The target was large ribosomal subunit protein uL18 from Staphylococcus haemolyticus.

Target sequence: MISKIDKNKVRLKRHARVRTKLSGTAEKPRLNVYRSNKHIYAQIIDDVKGETLVQASSKDKDIASDSTSKVDLSTKVGEAIAKKASDKGIKEIVFDRGGYLYHGRVKALAEAARESGLEF

Starting nanobody, numbered sequentially along the chain: QLQLVESGGGLVQAGGSLRLSCTASGSIAAMGWFRQGPGKEREFVASIRWSDGRTYYADSVKGRFTISRDNAKNTLYLQMNSLKSEDTAVYYCAAWENISGVKQRRHWGKGTRVTVSS

Predicted structure:
């Protein structure tokens, strides 16, 4: 029996195809995005070491308490991940939109990170 | 090709002020300033989003520097007050150009030198 299309399965397949061409190193780590219905998460990853260097999310209390929309939360996560990256000396990254389309919350996160000094 | 034209650098005494400008020739999502001091890596200074004027500042310049824009002239400004010797650097204008779809491209100016003497 063929079930309904699982949107998360489709996204994961798409993300796997992107990952064959995209990998983060210590010098230029990968900024990865994951989005749930209520929250958005960002990680900067060294794929060679298998290590998350920094992370931020809309679940962080200082972000969640100050926001009125999902797009605003995504902007604040982008600002936070960029500041944490700067504190660790991370300047350049490769953006990984996580198999999501580049608009809405994903775009807001990326634009804020870029405008806060991350280079990509 | 987007072009960035910087001006306003120079020699100034500590405590003094300078105003940098940078004019862009194309469609801009955001613009900002970076700087590179002698023997140092390039660092972020400030940025402004073109659509709504949202600003960001590095902690080292907060309260002393003000970034602004003139949408009609496609021009970015950096007002630098209370200058210190550690502000000595080549200041680079950066612009995020809208390309198409989801892509933006970052462009760099050639830089303008700011020297703060004691």
């Amino acid at each position: 029996m063929i079930s309904k299309i699982d949107k998360n399965k489709v996204r994961l397949k798409r993300h796997a195809r992107v990952r064959t061409k995209l990998s983060g190193t210590a010098e230029k780590p990968r900024l990865n995005v994951y989005r749930s219905n209520k929250h958005i998460y960002a990680q900067i990853i060294d794929d060679v070491k298998g290590e998350t260097l920094v992370q931020a999310s809309s679940k962080d209390k200082d972000i969640a308490s100050d926001s009125t929309s999902k797009v605003d939360l995504s902007t604040k996560v982008g600002e936070a991940i960029a500041k944490k990256a700067s504190d660790k000396g991370i300047k350049e990254i490769v953006f990984d939109r996580g198999g999501y389309l580049y608009h809405g919350r994903v775009k807001a996160l990326a634009e804020a990170a870029r405008e806060s000094g991350l280079e990509f | 090709q987007l072009q960035l034209v910087e001006s306003g650098g120079g020699l100034v005494q500590a405590g003094g002020s300078l105003r940098l400008s940078c004019t862009a020739s194309g469609s801009i999502a955001a613009m900002g300033w970076f700087r590179q001091g002698p023997g140092k890596e390039r660092e972020f200074v400030a940025s402004i989003r073109w659509s709504d004027g949202r600003t960001y500042y590095a902690d080292s310049v907060k309260g002393r520097f003000t970034i602004s824009r003139d949408n009609a002239k496609n021009t970015l400004y950096l007002q630098m007050n209370s200058l210190k010797s550690e502000d000595t650097a080549v200041y680079y204008c950066a612009a995020w150009e809208n390309i198409s779809g989801v892509k933006q491209r970052r462009h760099w100016g050639k830089g303008t030198r700011v020297t703060v003497s004691s």

All structures were modeled, so every effect on binding should be read as a prediction rather than a measurement.

## Mutant 1: Ala30Arg

The first swap put arginine in place of binder Ala30, which rested against target Glu115. The mutant was expected to be a weaker binder than the starting nanobody. It could not be placed reliably on the target, which suggested that the site lacked room for a long side chain, even one complementary in charge to Glu115.

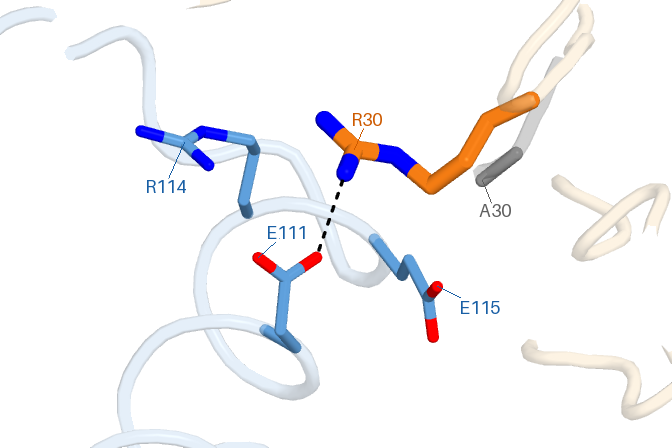
Ala30Arg beside target Glu111, Arg114 and Glu115, with the old side chain in gray, the new one in orange and target residues in blue. In every panel, a dashed line is a polar contact in that particular model; a bond that most other predictions lack is treated as absent in the text.

## Mutant 2: Arg106Glu

In the parent sequence, meaning the best design so far, Arg106 lay against target Glu119 and formed a salt bridge with it. Swapping it for glutamate was predicted to give a weaker binder. No dependable binding geometry emerged, plausibly because an attraction had become a repulsion between acids.

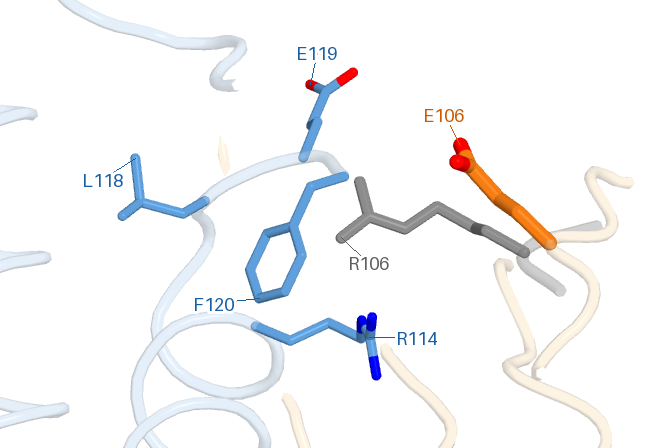
Arg106Glu laid onto the parent's pose, with target Arg114, Leu118, Glu119 and Phe120.

## Mutant 3: Arg49Gly/Tyr56Leu

These swaps replaced binder Arg49, which touched target Glu115 and paired with its charge, and Tyr56, which lay against target Glu79 and Ser116. A weaker binder was expected. The modeled complex was uncertain. Loss of the salt bridge or of the aromatic surface could have been responsible, but their effects were not separated.

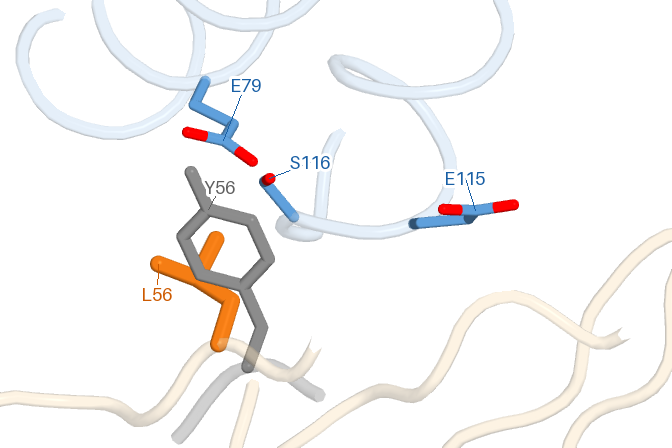
Tyr56Leu with target Glu79, Glu115 and Ser116.

## Mutant 4: Ala29Leu/Tyr56Ala

Binder Ala29, which had no persistent target contact, became leucine, while Tyr56, next to target Glu79 and Ser116, became alanine. The pair was expected to make the nanobody a weaker binder. Its position on the target was unresolved. Removing the ring was a plausible cause, although the added bulk at position 29 may have contributed.

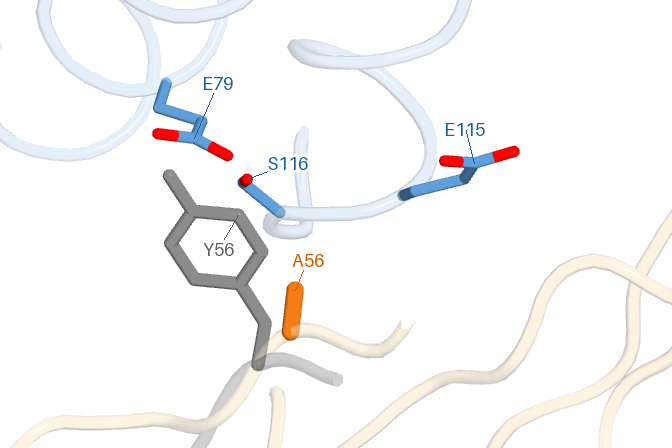
Tyr56Ala with target Glu79, Glu115 and Ser116.

## Mutant 5: Arg106Lys

Lysine replaced binder Arg106, the salt-bridge partner of target Glu119. This mutant was predicted to be a weaker binder than the parent sequence, and its model gave no trustworthy contacts. Since both lysine and glutamate fell short, the site probably favored the reach and flat guanidinium group of arginine as well as its charge.

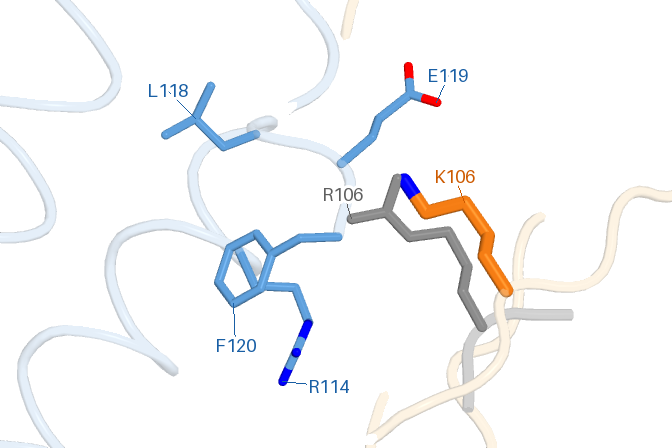
Arg106Lys with target Arg114, Leu118, Glu119 and Phe120.

## Mutant 6: Tyr56Lys

Binder Tyr56, in contact with target Glu79 and Ser116, was swapped alone for lysine. The prediction was for a weaker binder, with no well-defined bound arrangement. Lysine could in principle have paired with Glu79, but a flexible, charged chain apparently did not substitute for the broad surface of the ring.

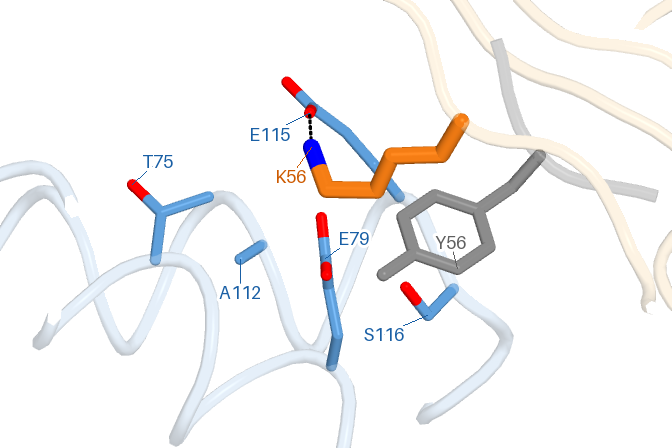
Tyr56Lys with target Thr75, Glu79, Ala112, Glu115 and Ser116.

## Mutant 7: Arg54Ser/Val102Phe

Serine replaced binder Arg54, which formed a salt bridge with target Glu79, and phenylalanine replaced binder Val102, which touched target Tyr102. The result was expected to be a weaker binder, so the starting nanobody remained the parent sequence. Without a reliable complex, a lost charge pair could not be distinguished from crowding by the new ring.

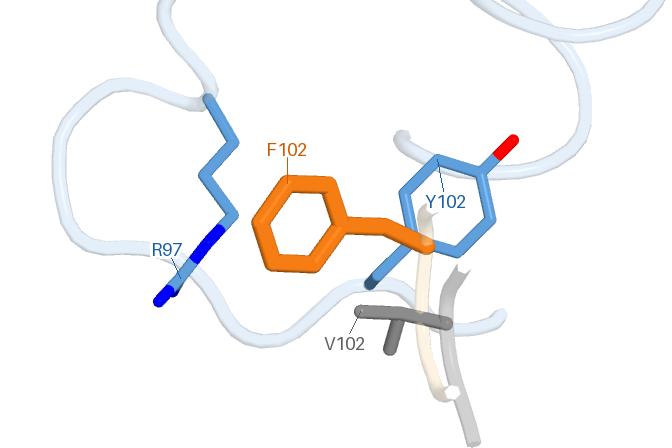
Binder swap Val102Phe with target Arg97 and Tyr102.

## Mutant 8: Ala29His/Gln104Asp

This mutant changed binder Ala29, which lacked a steady partner, and Gln104, which lay against target Arg114 and hydrogen-bonded to it. It was expected to be a stronger binder, and both swaps were carried forward.

His29 touched target Glu111 and hydrogen-bonded to Glu115, while Asp104 stayed against Arg114 and formed a salt bridge with it. Binder Glu41 lost its salt bridge to target Lys91. Fuller engagement of the target helix bearing Glu111, Arg114 and Glu115 probably outweighed that loss, though neither swap could be credited alone.

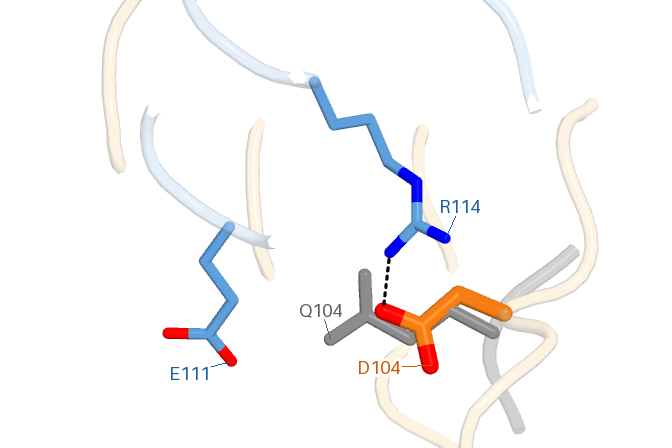
Gln104Asp with target Glu111 and Arg114.

## Mutant 9: His29Tyr

Tyrosine took the place of binder His29, which contacted target Glu111 and hydrogen-bonded to Glu115. Relative to the new parent sequence, a weaker binder was predicted. Tyr29 touched and hydrogen-bonded to both glutamates, but the salt bridge from binder Arg106 to target Glu119 disappeared. The local contacts did not explain the decline; the larger ring may have altered how the rest of the interface sat.

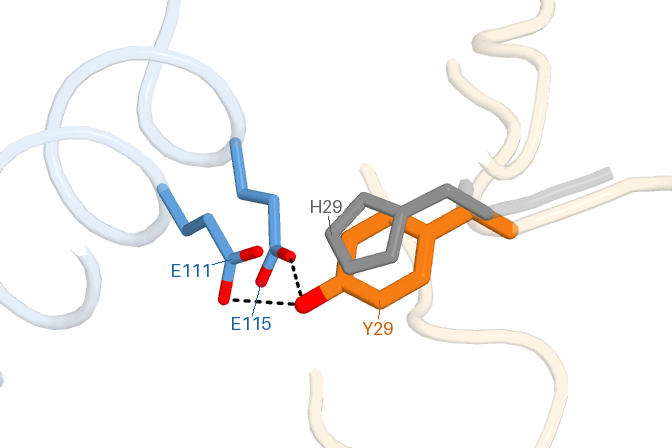
His29Tyr with target Glu111 and Glu115.

## Mutant 10: Ala30Gly

Binder Ala30, seated against target Glu115, was swapped for glycine. This mutant was expected to be a much weaker binder, and no convincing complex was obtained. Glycine removed the methyl group and probably loosened the backbone. Together with the arginine result, this pointed to a need for a small side chain that still filled the space.

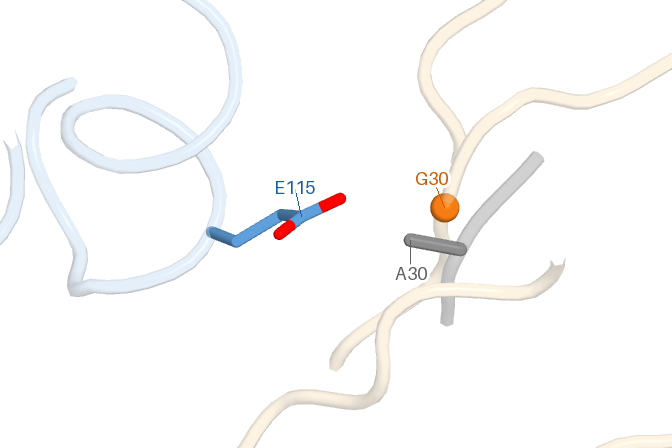
Ala30Gly with target Glu115.

## Mutant 11: Val102Asp

Aspartate replaced binder Val102, which lay against target Phe95 and Tyr102 and made a backbone hydrogen bond to Arg114. The swap was predicted to yield a stronger binder and entered the parent sequence. Asp102 had no lasting target contact in this model, and binder Arg106 lost its salt bridge to target Glu119, so the contacts did not account for the gain.

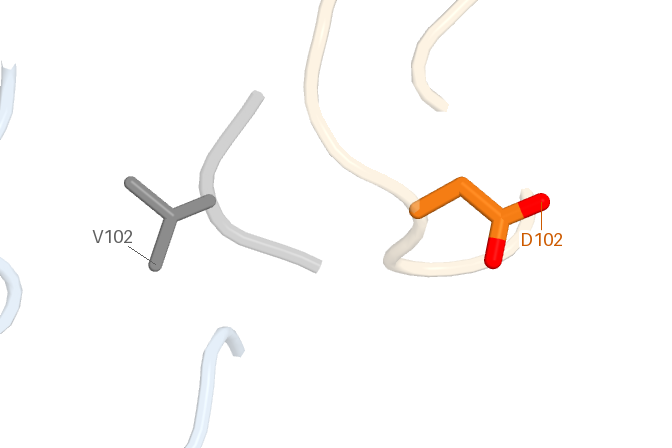
Val102Asp with the old binder laid onto the new pose and no target residue near enough to be drawn.

## Mutant 12: His29Asp/Asn98Pro

Binder His29, which engaged target Glu111 and Glu115, became aspartate, and Asn98, which only grazed target Lys107 and Glu111, became proline. Together the swaps were expected to produce a weaker binder.

Asp29 sat near the like charge of Glu111, and Pro98 had no stable partner. The nanobody shifted, bringing its Ile99 against target Phe95 and Tyr102 and giving its Glu97 a backbone hydrogen bond to target Arg114, while its Asp59 lost a salt bridge to target Lys83. Charge repulsion, a loop constrained by proline, or both may have been responsible.

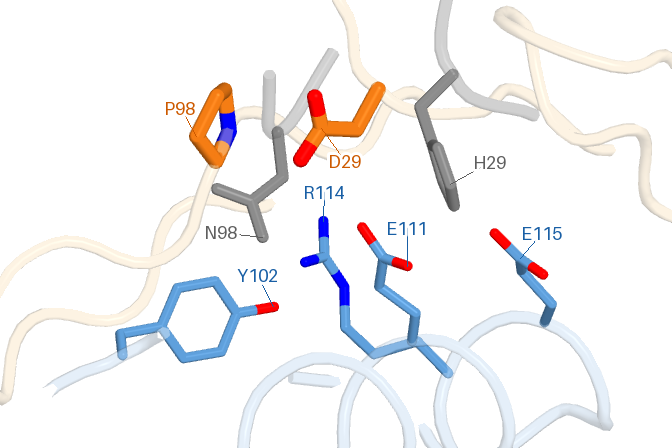
His29Asp/Asn98Pro with target Tyr102, Glu111, Arg114 and Glu115.

## Mutant 13: Asn98Arg

Binder Asn98, in marginal contact with target Lys107 and Glu111, was swapped for arginine. A much stronger binder was expected, and the mutant became the parent sequence.

Arg98 formed a salt bridge with Glu111, despite lying near the positive charges of target Lys107 and Arg114. Binder Phe34 gained contact with target Gly117, and binder Tyr56 with target Thr75 and Ala112. The binder gave up the packing of His29 against Glu111, the salt bridge from Arg42 to Glu119 and the hydrogen bond from Tyr56 to Glu79. The new charge pair and the broader packing may both have contributed.

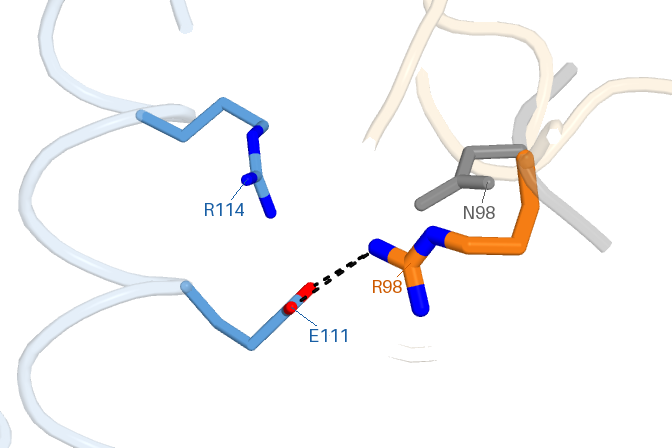
Asn98Arg with target Glu111 and Arg114, the old binder laid onto the new pose.

## Mutant 14: Tyr56Asn/Gly101Met

Asparagine replaced binder Tyr56, which now spanned target Thr75, Glu79, Ala112 and Glu115, and methionine replaced Gly101, which brushed target Tyr102. The mutant was expected to be a binder of about equal strength, and the parent sequence was retained.

Asn56 only skimmed target Glu79, Glu115 and Ser116, whereas Met101 settled against Tyr102. Binder Arg54 gained a salt bridge to Glu79, and binder Arg106 a hydrogen bond to the backbone of target Gly117. Glu115 lost its hydrogen bond with binder His29 and its contact with binder Trp96. The gains may have offset removal of the ring, but neither swap was tested alone.

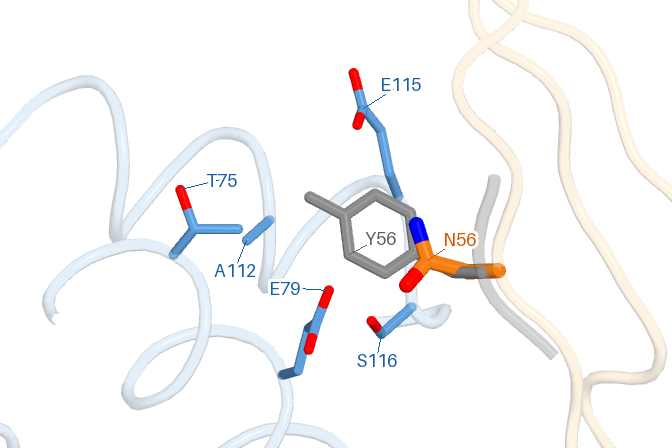
Tyr56Asn with target Thr75, Glu79, Ala112, Glu115 and Ser116.

## Mutant 15: Ser47Asn

Binder Ser47, hydrogen-bonded to the backbone of target Glu115, was changed to asparagine. The prediction was for a far weaker binder, whose placement on the target was uncertain. A bond to the backbone requires close approach, and the larger amide probably could not fit where the short hydroxyl had.

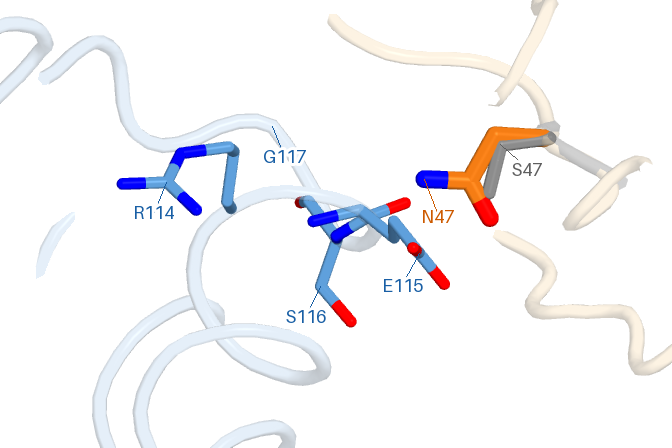
Ser47Asn laid onto the parent's pose, with target Arg114, Glu115, Ser116 and Gly117.

## Mutant 16: Asp104Tyr

Tyrosine replaced binder Asp104, which lay against target Arg114 in a salt bridge and also sat near the like charge of target Glu111. This mutant was expected to be a stronger binder, and the swap was kept.

Tyr104 hydrogen-bonded to target Tyr102 and Glu111 and rested against Tyr102 and Arg114. Salt bridges formed from binder Arg49 to Glu111 and from binder Arg106 to target Glu119. The binder lost hydrogen bonds from His29 to Glu111 and from Trp96 to the Arg114 backbone, along with the packing of Arg49 against Glu115. A neutral, polar ring likely suited this patch of mixed charge by covering Arg114 without repelling Glu111.

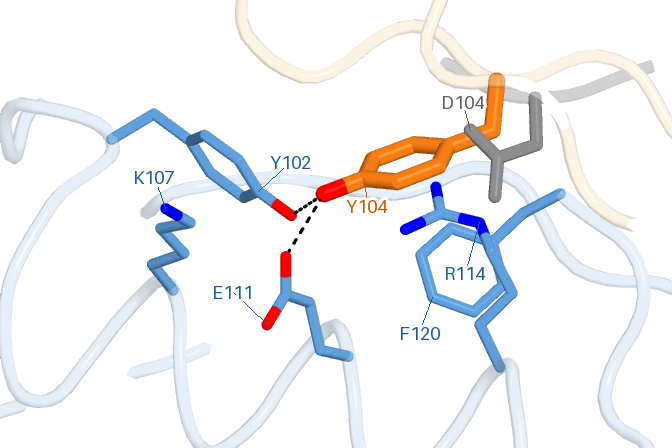
Asp104Tyr with target Tyr102, Lys107, Glu111, Arg114 and Phe120.

## Mutant 17: Arg49Leu

Binder Arg49, which formed salt bridges with target Glu111 and Glu115, was swapped for leucine. The nanobody was then expected to be a much weaker binder, and no reliable bound structure was found. Leucine, like the glycine tried earlier alongside another swap, could not pair with these acids, which suggested that a long, positive side chain mattered here.

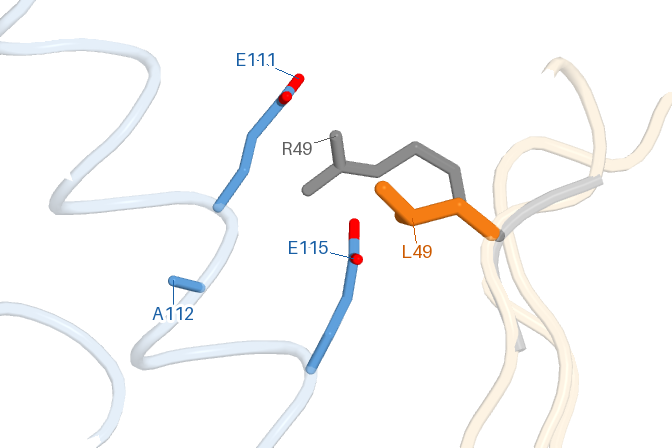
Arg49Leu laid onto the parent's pose, with target Glu111, Ala112 and Glu115.

## Mutant 18: Tyr56Ser

Serine replaced binder Tyr56, whose ring covered target Thr75, Glu79, Ala112 and Glu115. A weaker binder than the parent sequence was predicted. Ser56 hydrogen-bonded to target Ser116, while binder His29 gained packing against target Glu111, and binder Ser47 and Arg49 against Glu115. These additions apparently did not repay the lost aromatic surface, whose removal had been tolerated only in Tyr56Asn/Gly101Met.

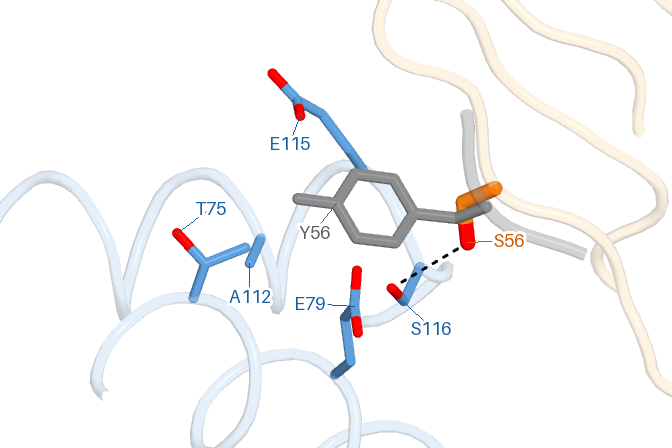
Tyr56Ser with target Thr75, Glu79, Ala112, Glu115 and Ser116.

## The best design and the target's preferences

Mutant 16 ranked highest. It differed from the starting nanobody by Ala29His/Asn98Arg/Val102Asp/Gln104Tyr and was expected to be a much stronger binder.

Final sequence: QLQLVESGGGLVQAGGSLRLSCTASGSIHAMGWFRQGPGKEREFVASIRWSDGRTYYADSVKGRFTISRDNAKNTLYLQMNSLKSEDTAVYYCAAWERISGDKYRRHWGKGTRVTVSS

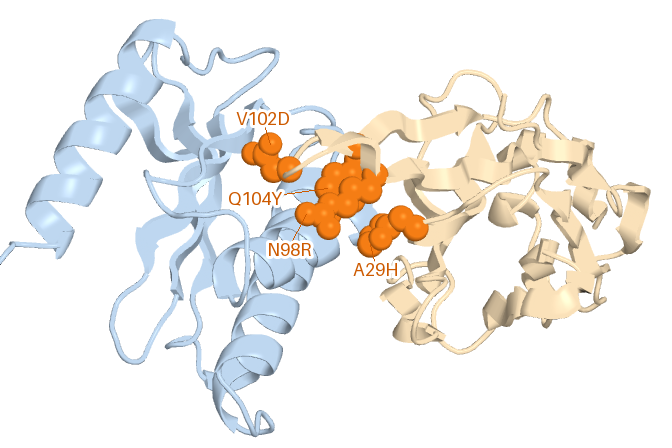
The whole final complex, with the target in pale blue, the binder in pale orange and side chains that differ from the start as orange spheres.

The predictions favored a binder built around target residues Glu111 to Glu119, a helix end and the loop that followed it. Long, positive side chains suited the acids there: binder Arg49 paired with Glu111 and Glu115, and Arg106 with Glu119. Arginine was also strongly favored at position 98, although its salt bridge did not persist in the final model. Close to Glu115, the binder's small Ala30 and Ser47 were preferred, with His29 supplying a hydrogen bond.

Tyrosine was favored at binder position 56 for broad packing, and at 104 for packing combined with hydrogen bonds. Aspartate was preferred at 102, where in the final model it formed a salt bridge with target Arg97, touched target Tyr102 and made a backbone hydrogen bond to Arg114. Binder Phe34, Phe44 and Trp96 covered the target from Arg114 to Gly117, and binder Glu41 and Asp59 met target Lys91 and Lys83, respectively, but these positions were never varied.

The predictions argued most strongly against glycine at binder position 30, asparagine at 47 and leucine at 49. They also disfavored arginine at 30, tyrosine at 29, replacing Arg106 even with lysine, and removing the Tyr56 ring without adequate compensation elsewhere.